Engineer: The target is a DUF4276 family protein, possibly just one domain of it, and the binder is a nanobody, numbered sequentially along its chain. How does the starting design sit?

Target: MNTGHLEILVEEPSMEAFLRELLPRMLGDKVSFEIYPFQCKDDLLSKLSSRLRGYSSWLPADWRVIVVVDRDDDDCRKLKQRMDEIVLREGLRTRSSDSAHWQVVNRIAIEELEAWYFGDWRAVKRAYPRVNANVPQKEAYHNPDAISGGTWEAFERLMKKAGYFQGGLRKIEAARQLGHQIDWQHNHSLSFQYFRDAVLEVL

Starting design: QVQLQESGGGLVQPGGSLRLSCAASGSISSYYMMGWYRQAPGKQRELVAAIFRGDITSYADSVKGRFTISRDNAKNTVYLQMNSLKPEDTAVYYCTAGSMETGERYWGQGTQVTVSS

Structure prediction before any mutation:
Amino acid sequence: MNTGHLEILVEEPSMEAFLRELLPRMLGDKVSFEIYPFQCKDDLLSKLSSRLRGYSSWLPADWRVIVVVDRDDDDCRKLKQRMDEIVLREGLRTRSSDSAHWQVVNRIAIEELEAWYFGDWRAVKRAYPRVNANVPQKEAYHNPDAISGGTWEAFERLMKKAGYFQGGLRKIEAARQLGHQIDWQHNHSLSFQYFRDAVLEVL
Amino acid sequence: QVQLQESGGGLVQPGGSLRLSCAASGSISSYYMMGWYRQAPGKQRELVAAIFRGDITSYADSVKGRFTISRDNAKNTVYLQMNSLKPEDTAVYYCTAGSMETGERYWGQGTQVTVSS
């Protein structure tokens, strides 16, 4: 796939902050990119059809689009199907409809961005040295995409236990630090791996 | 409602230059994309050049290296500098702008460019 530019739609500013640190390390200067945060998932989903209609009218042939949302409480398959149907309805190709020549892919962080931090706890330890290095070995945390009781809440609790963020998790600050530290080649979150693989396909 | 007004078209000899202008009735910095399409007789309308948020540009292969798109936000104007013009560049050139929020697309009335001896 010969890609000149990558457009990235994200549901909120912490994912933007994370990706602004991560993407230059993955893409170098080979593919330019721009990230567009929305106010929340509902804001993105309500505007997705009209945004894609715009792309359908003028998207250059060598441009690709990635849309990233958190799963939150949704059914992941139904959410992705709904988003893919919007893409197809607006006349664009998804990876499912044309894996060799896709224009838009939808990716879902499961349950949310902080799962991707759990996927590379060594990066967390580098950014925040007081955290417990053995968190990934614990049954509650061994699958980053399956943490019960809320993923950002679990992350906040572990960070507070290590003496960080005593007034509450600063999500954008953490996103910047971990976007800088994450080893994108070695992350155990499956939802991160799907996102990463979509990005690498544009190289 | 956005109004787009093209100017600068005309008759020019092969190898010559023209500069097209597109004046907008609203602030052009608020648009996701502004650009130029062209339509030659009997052909489909095609993208010539576009300028996007962040001043990222895209060009049709047939005009790369010869045409340059730019914008002046203070004058609410987008320009297309066309150098080394060829007979194949003969077409009506349309200015266009795209809304970031609605997906709506606005078009000017077009300006004729004719490249002929």

Analyst: It has no reliably predicted position on the target. All structures and binding outcomes here are computed, not measured. Each variant is compared with the reference, the best design so far.

Engineer: Which better describes Arg53Lys, in the binder's CDR2: stronger than the reference, or weaker?

Analyst: Neither; predicted binding is equivalent, so the reference stays. Lysine keeps the positive charge, and the binder's placement remains uncertain.

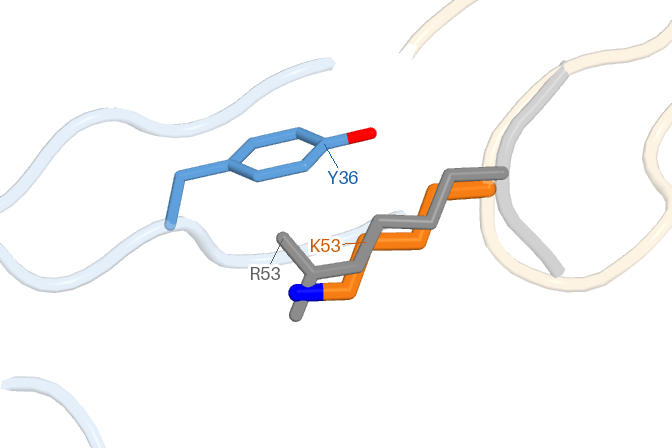
Arg53Lys near target Tyr36, with the old side chain gray, the new one orange and target residues blue. Only one of the repeated predictions is pictured each time, with dashes for its possible hydrogen bonds; the discussion ignores those that don't recur across predictions.

Engineer: If we introduce Arg53His instead, should we expect improvement?

Analyst: No, expect no meaningful change. Histidine does settle against Glu34 and Tyr36 on a target strand, but that brings no predicted advantage, and arginine stays.

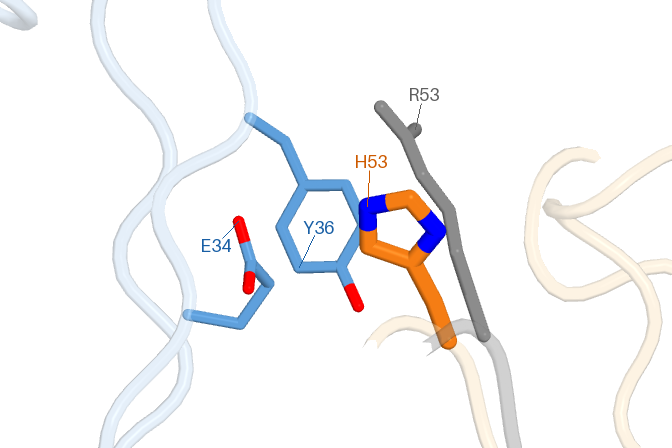
Arg53His with target Glu34 and Tyr36.

Engineer: Weaker or stronger with Gly103Val, in CDR3?

Analyst: Weaker, by prediction. Neither version docks reliably, so contacts can't explain it. A branched side chain may restrict a loop shape that glycine allows.

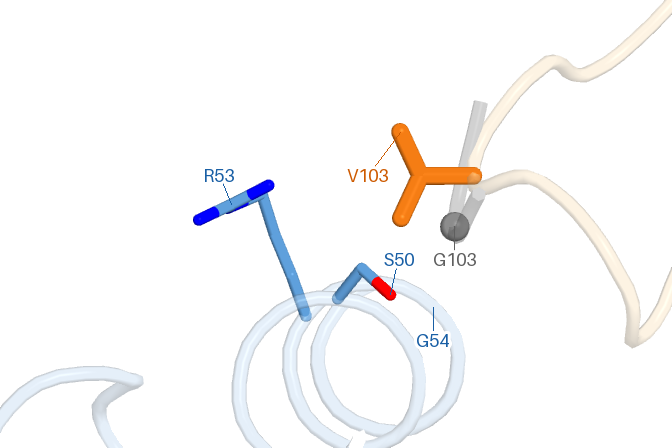
Gly103Val with target Ser50, Arg53 and Gly54.

Engineer: Is Glu101Gln, in the same loop, bad news?

Analyst: Yes, predicted binding suffers. The replacement removes a negative charge, but with the placement still unresolved, I can't tie the loss to a target partner.

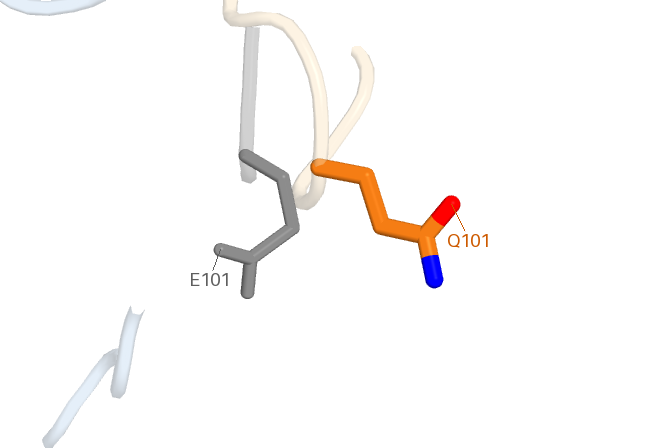
Glu101Gln, with the old binder overlaid on the new pose and no target residue close enough to draw.

Engineer: Does Ile56Pro, in CDR2, strengthen binding?

Analyst: No, modelled binding gets weaker. There are no dependable contacts to compare, though proline constrains the backbone and removes its amide hydrogen, which might disturb the loop.

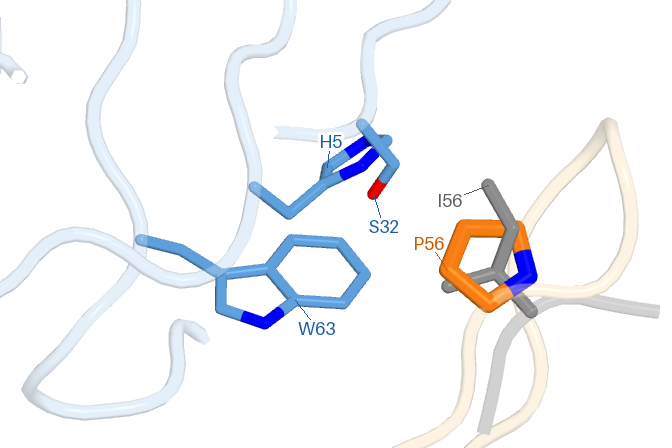
Ile56Pro with target His5, Ser32 and Trp63.

Engineer: If the reference acquires Phe52His, also in CDR2, which way does binding move?

Analyst: Downward, most likely. Histidine is smaller and more polar, so this position may prefer a nonpolar side chain, although neither design has a trustworthy pose.

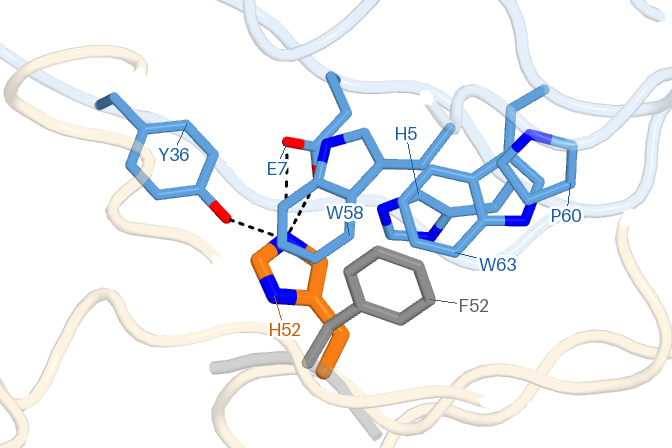
Phe52His with target His5, Glu7, Tyr36, Trp58, Pro60 and Trp63.

Engineer: Is Tyr32Arg, in CDR1, a stronger binder or a weaker one?

Analyst: A weaker one, as predicted here. An aromatic ring gives way to a flexible, charged chain, but the docking is too uncertain to say what is lost. The starting design remains the reference.

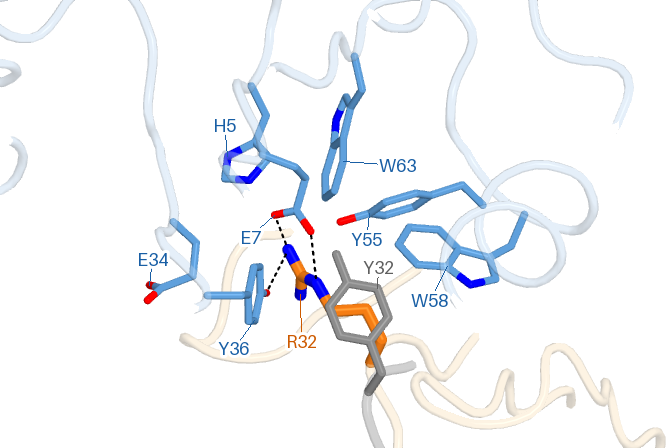
Tyr32Arg with target His5, Glu7, Glu34, Tyr36, Tyr55, Trp58 and Trp63.

Engineer: Should we expect improvement from Arg105Gln, in CDR3?

Analyst: Yes, improvement is expected, and this becomes the reference. The binder now takes a defined position, with Gln105 against Trp58 on a target helix. That helix carries several positive residues, so a shorter, neutral amide may suit it better than arginine.

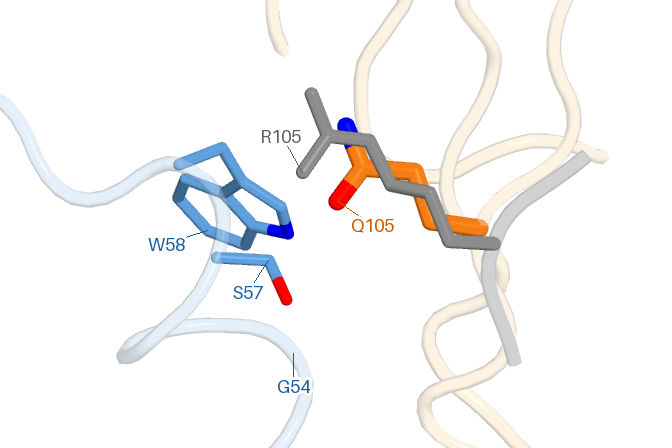
Arg105Gln with target Gly54, Ser57 and Trp58.

Engineer: On that background, weaker or stronger with Phe52Met?

Analyst: Much stronger in the prediction, so it carries forward. Methionine touches target Trp58 and Trp63, as phenylalanine does, but the pose shifts. Binder Tyr32 gives up hydrogen bonds to target Glu7 and Tyr36 and comes to rest against target Arg51. In CDR3, Glu101 gains a backbone hydrogen bond to target Lys47, and Gly103 forms a backbone-to-backbone one with target Arg51.

My inference is that methionine, flexible yet nonpolar, fits the tryptophans in a way that lets CDR3 seat along the helix. The earlier histidine offers neither property.

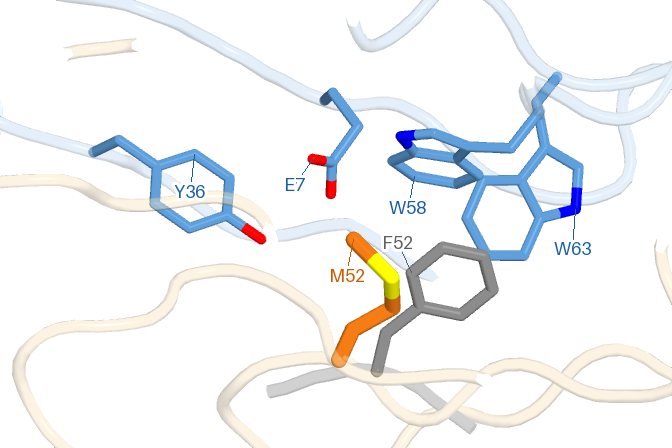
Phe52Met with target Glu7, Tyr36, Trp58 and Trp63.

Engineer: Is Ser58Phe, in the binder's CDR2, bad news?

Analyst: No, good news: predicted binding rises, and this is the new reference. Serine reaches only target Trp63, while phenylalanine also covers Pro60 in the same loop. Proline and tryptophan both offer good surfaces for an aromatic ring, which may outweigh binder Ile56 losing touch with Trp63.

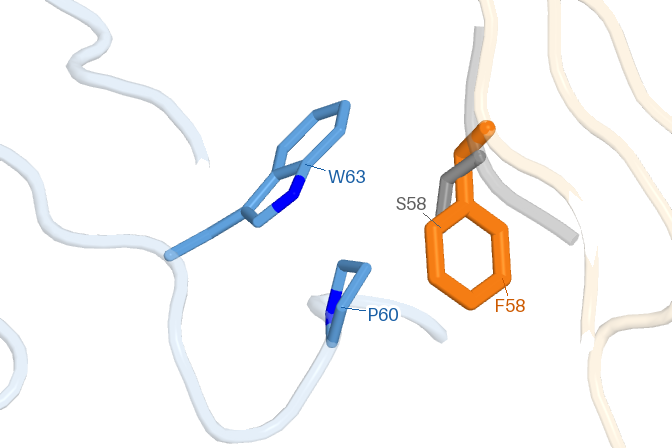
Ser58Phe with target Pro60 and Trp63.

Engineer: Does Phe58Arg strengthen binding?

Analyst: No, predicted binding gets far weaker. Arginine still lies against target Pro60 and Trp63, so the contacts alone don't explain the drop. A charged, flexible chain probably covers this nonpolar patch less well than a ring.

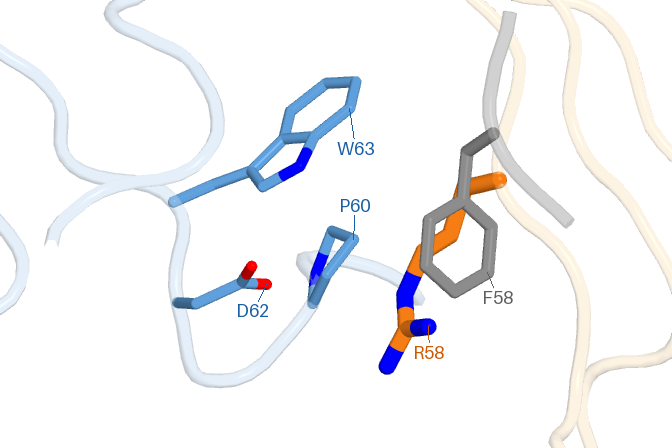
Phe58Arg with target Pro60, Asp62 and Trp63.

Engineer: Suppose the reference acquires Tyr32Glu. Which way does binding move?

Analyst: Sharply downward, most likely. Binder Tyr32 nestles among target Tyr36, Arg51, Tyr55 and Trp58, and with glutamate the binder no longer docks reliably. This largely aromatic pocket seems to need a ring, even with an arginine there to attract an acid.

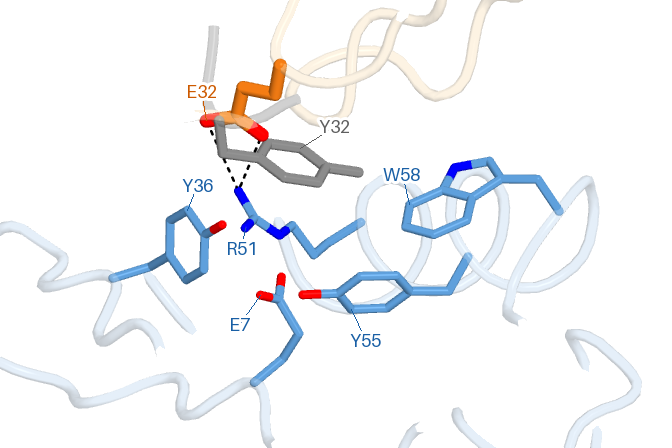
Tyr32Glu with target Glu7, Tyr36, Arg51, Tyr55 and Trp58.

Engineer: Which describes Glu101Asp better, stronger or weaker?

Analyst: Neither; it is predicted to bind equivalently, and glutamate stays. Both keep the backbone hydrogen bond to target Lys47 and the same charge, so side-chain length appears to matter little.

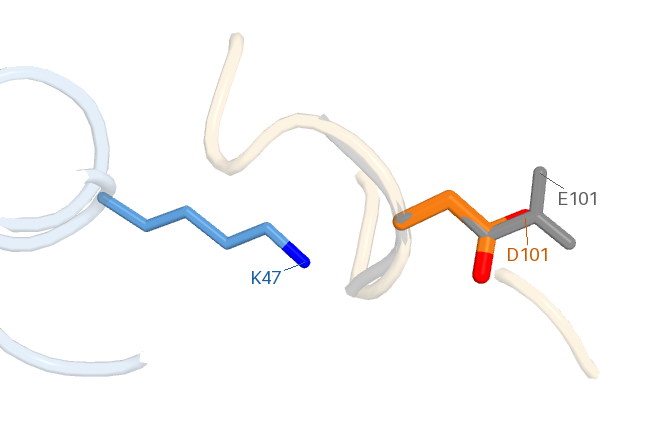
Glu101Asp with target Lys47.

Engineer: If we introduce Phe58Tyr, should the binder improve?

Analyst: No, expect no meaningful change. Tyrosine covers target Pro60 and Trp63 just as phenylalanine does, suggesting that the ring does the work and the hydroxyl is simply tolerated. The reference keeps phenylalanine.

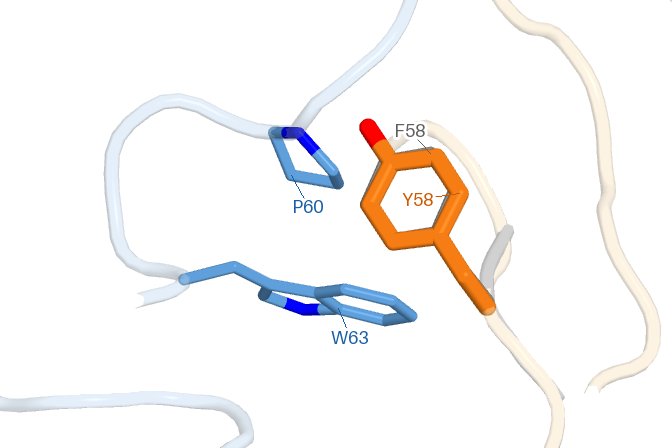
Phe58Tyr with target Pro60 and Trp63.

Engineer: Weaker or stronger with Gln105His?

Analyst: Far weaker, the prediction says. In the reference, Gln105 rests against target Gly54 and Trp58 and hydrogen bonds to Trp58. Histidine keeps touching both but loses the bond, perhaps because its rigid ring can't place a polar atom where the amide does.

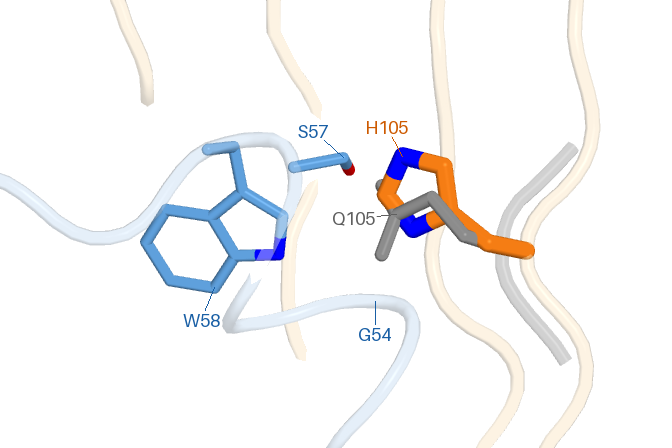
Gln105His with target Gly54, Ser57 and Trp58.

Engineer: Is Tyr32Arg bad news on the current reference?

Analyst: Yes, predicted binding suffers badly. Tyrosine's fit against target Tyr36, Arg51, Tyr55 and Trp58 gives way to an uncertain pose. Since both charges fare poorly here, losing the ring is the likelier shared cause.

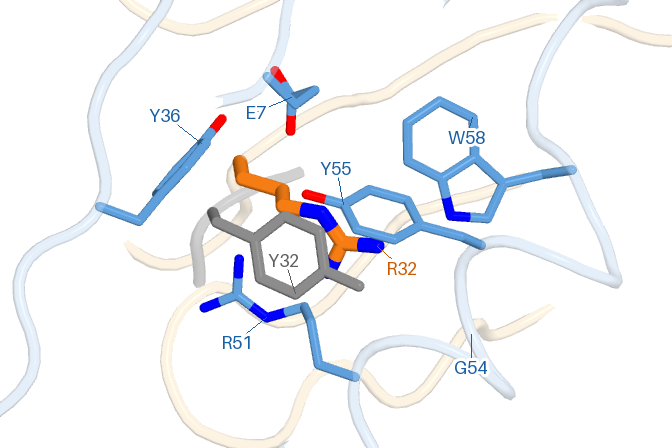
Tyr32Arg with target Glu7, Tyr36, Arg51, Gly54, Tyr55 and Trp58.

Engineer: Does Gln105Phe strengthen binding?

Analyst: No, modelled binding gets much weaker. Phenylalanine still meets target Gly54 and Trp58 but cannot make glutamine's hydrogen bond. Binder Tyr32 gains a backbone hydrogen bond to target Tyr36, evidently not enough to compensate. As with histidine, the missing bond or the ring's bulk could be responsible.

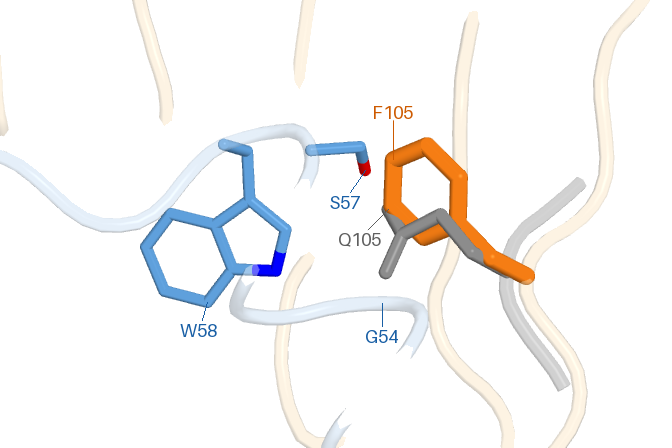
Gln105Phe with target Gly54, Ser57 and Trp58.

Engineer: Which design comes out best overall?

Analyst: The one carrying Phe52Met/Ser58Phe/Arg105Gln. It is predicted to bind far better than the start, with a confidently modelled interface.

Final design: QVQLQESGGGLVQPGGSLRLSCAASGSISSYYMMGWYRQAPGKQRELVAAIMRGDITFYADSVKGRFTISRDNAKNTVYLQMNSLKPEDTAVYYCTAGSMETGEQYWGQGTQVTVSS

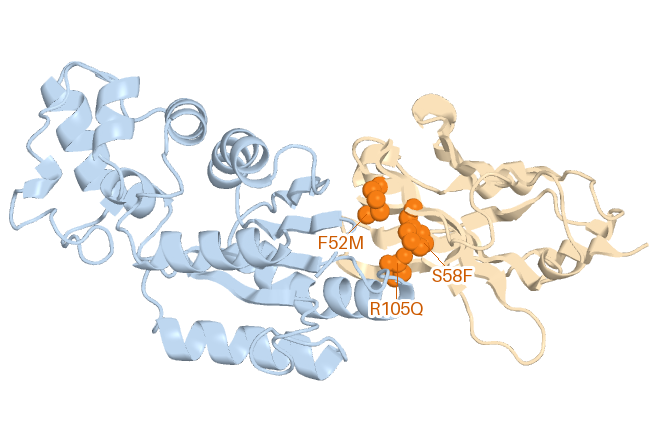
The whole final complex, with the target pale blue, the binder pale orange and side chains that differ from the start as orange spheres.

Engineer: So what does this target want from a binder?

Analyst: The predictions favor surrounding target Trp58. Binder Tyr32, Met33, Met52 and Gln105 all touch it, as do framework residues Tyr37 and Leu47. They favor tyrosine at binder position 32 for the aromatic pocket, flexible and nonpolar methionine at 52 against the tryptophans, phenylalanine or tyrosine at 58 over target Pro60 and Trp63, and glutamine at 105 to hydrogen bond with Trp58.

Along the target helix, binder Glu101, Gly103 and Glu104 hydrogen bond to Lys47, Arg51 and Ser50, respectively. Either acid serves at 101, and binder position 53 looks tolerant, though it was varied only in the starting design.

The predictions argue against either charge at 32, arginine at 58, and arginine or a ring at 105. On thinner evidence from uncertain poses, they also disfavor histidine at 52, proline at 56, glutamine at 101 and valine at 103.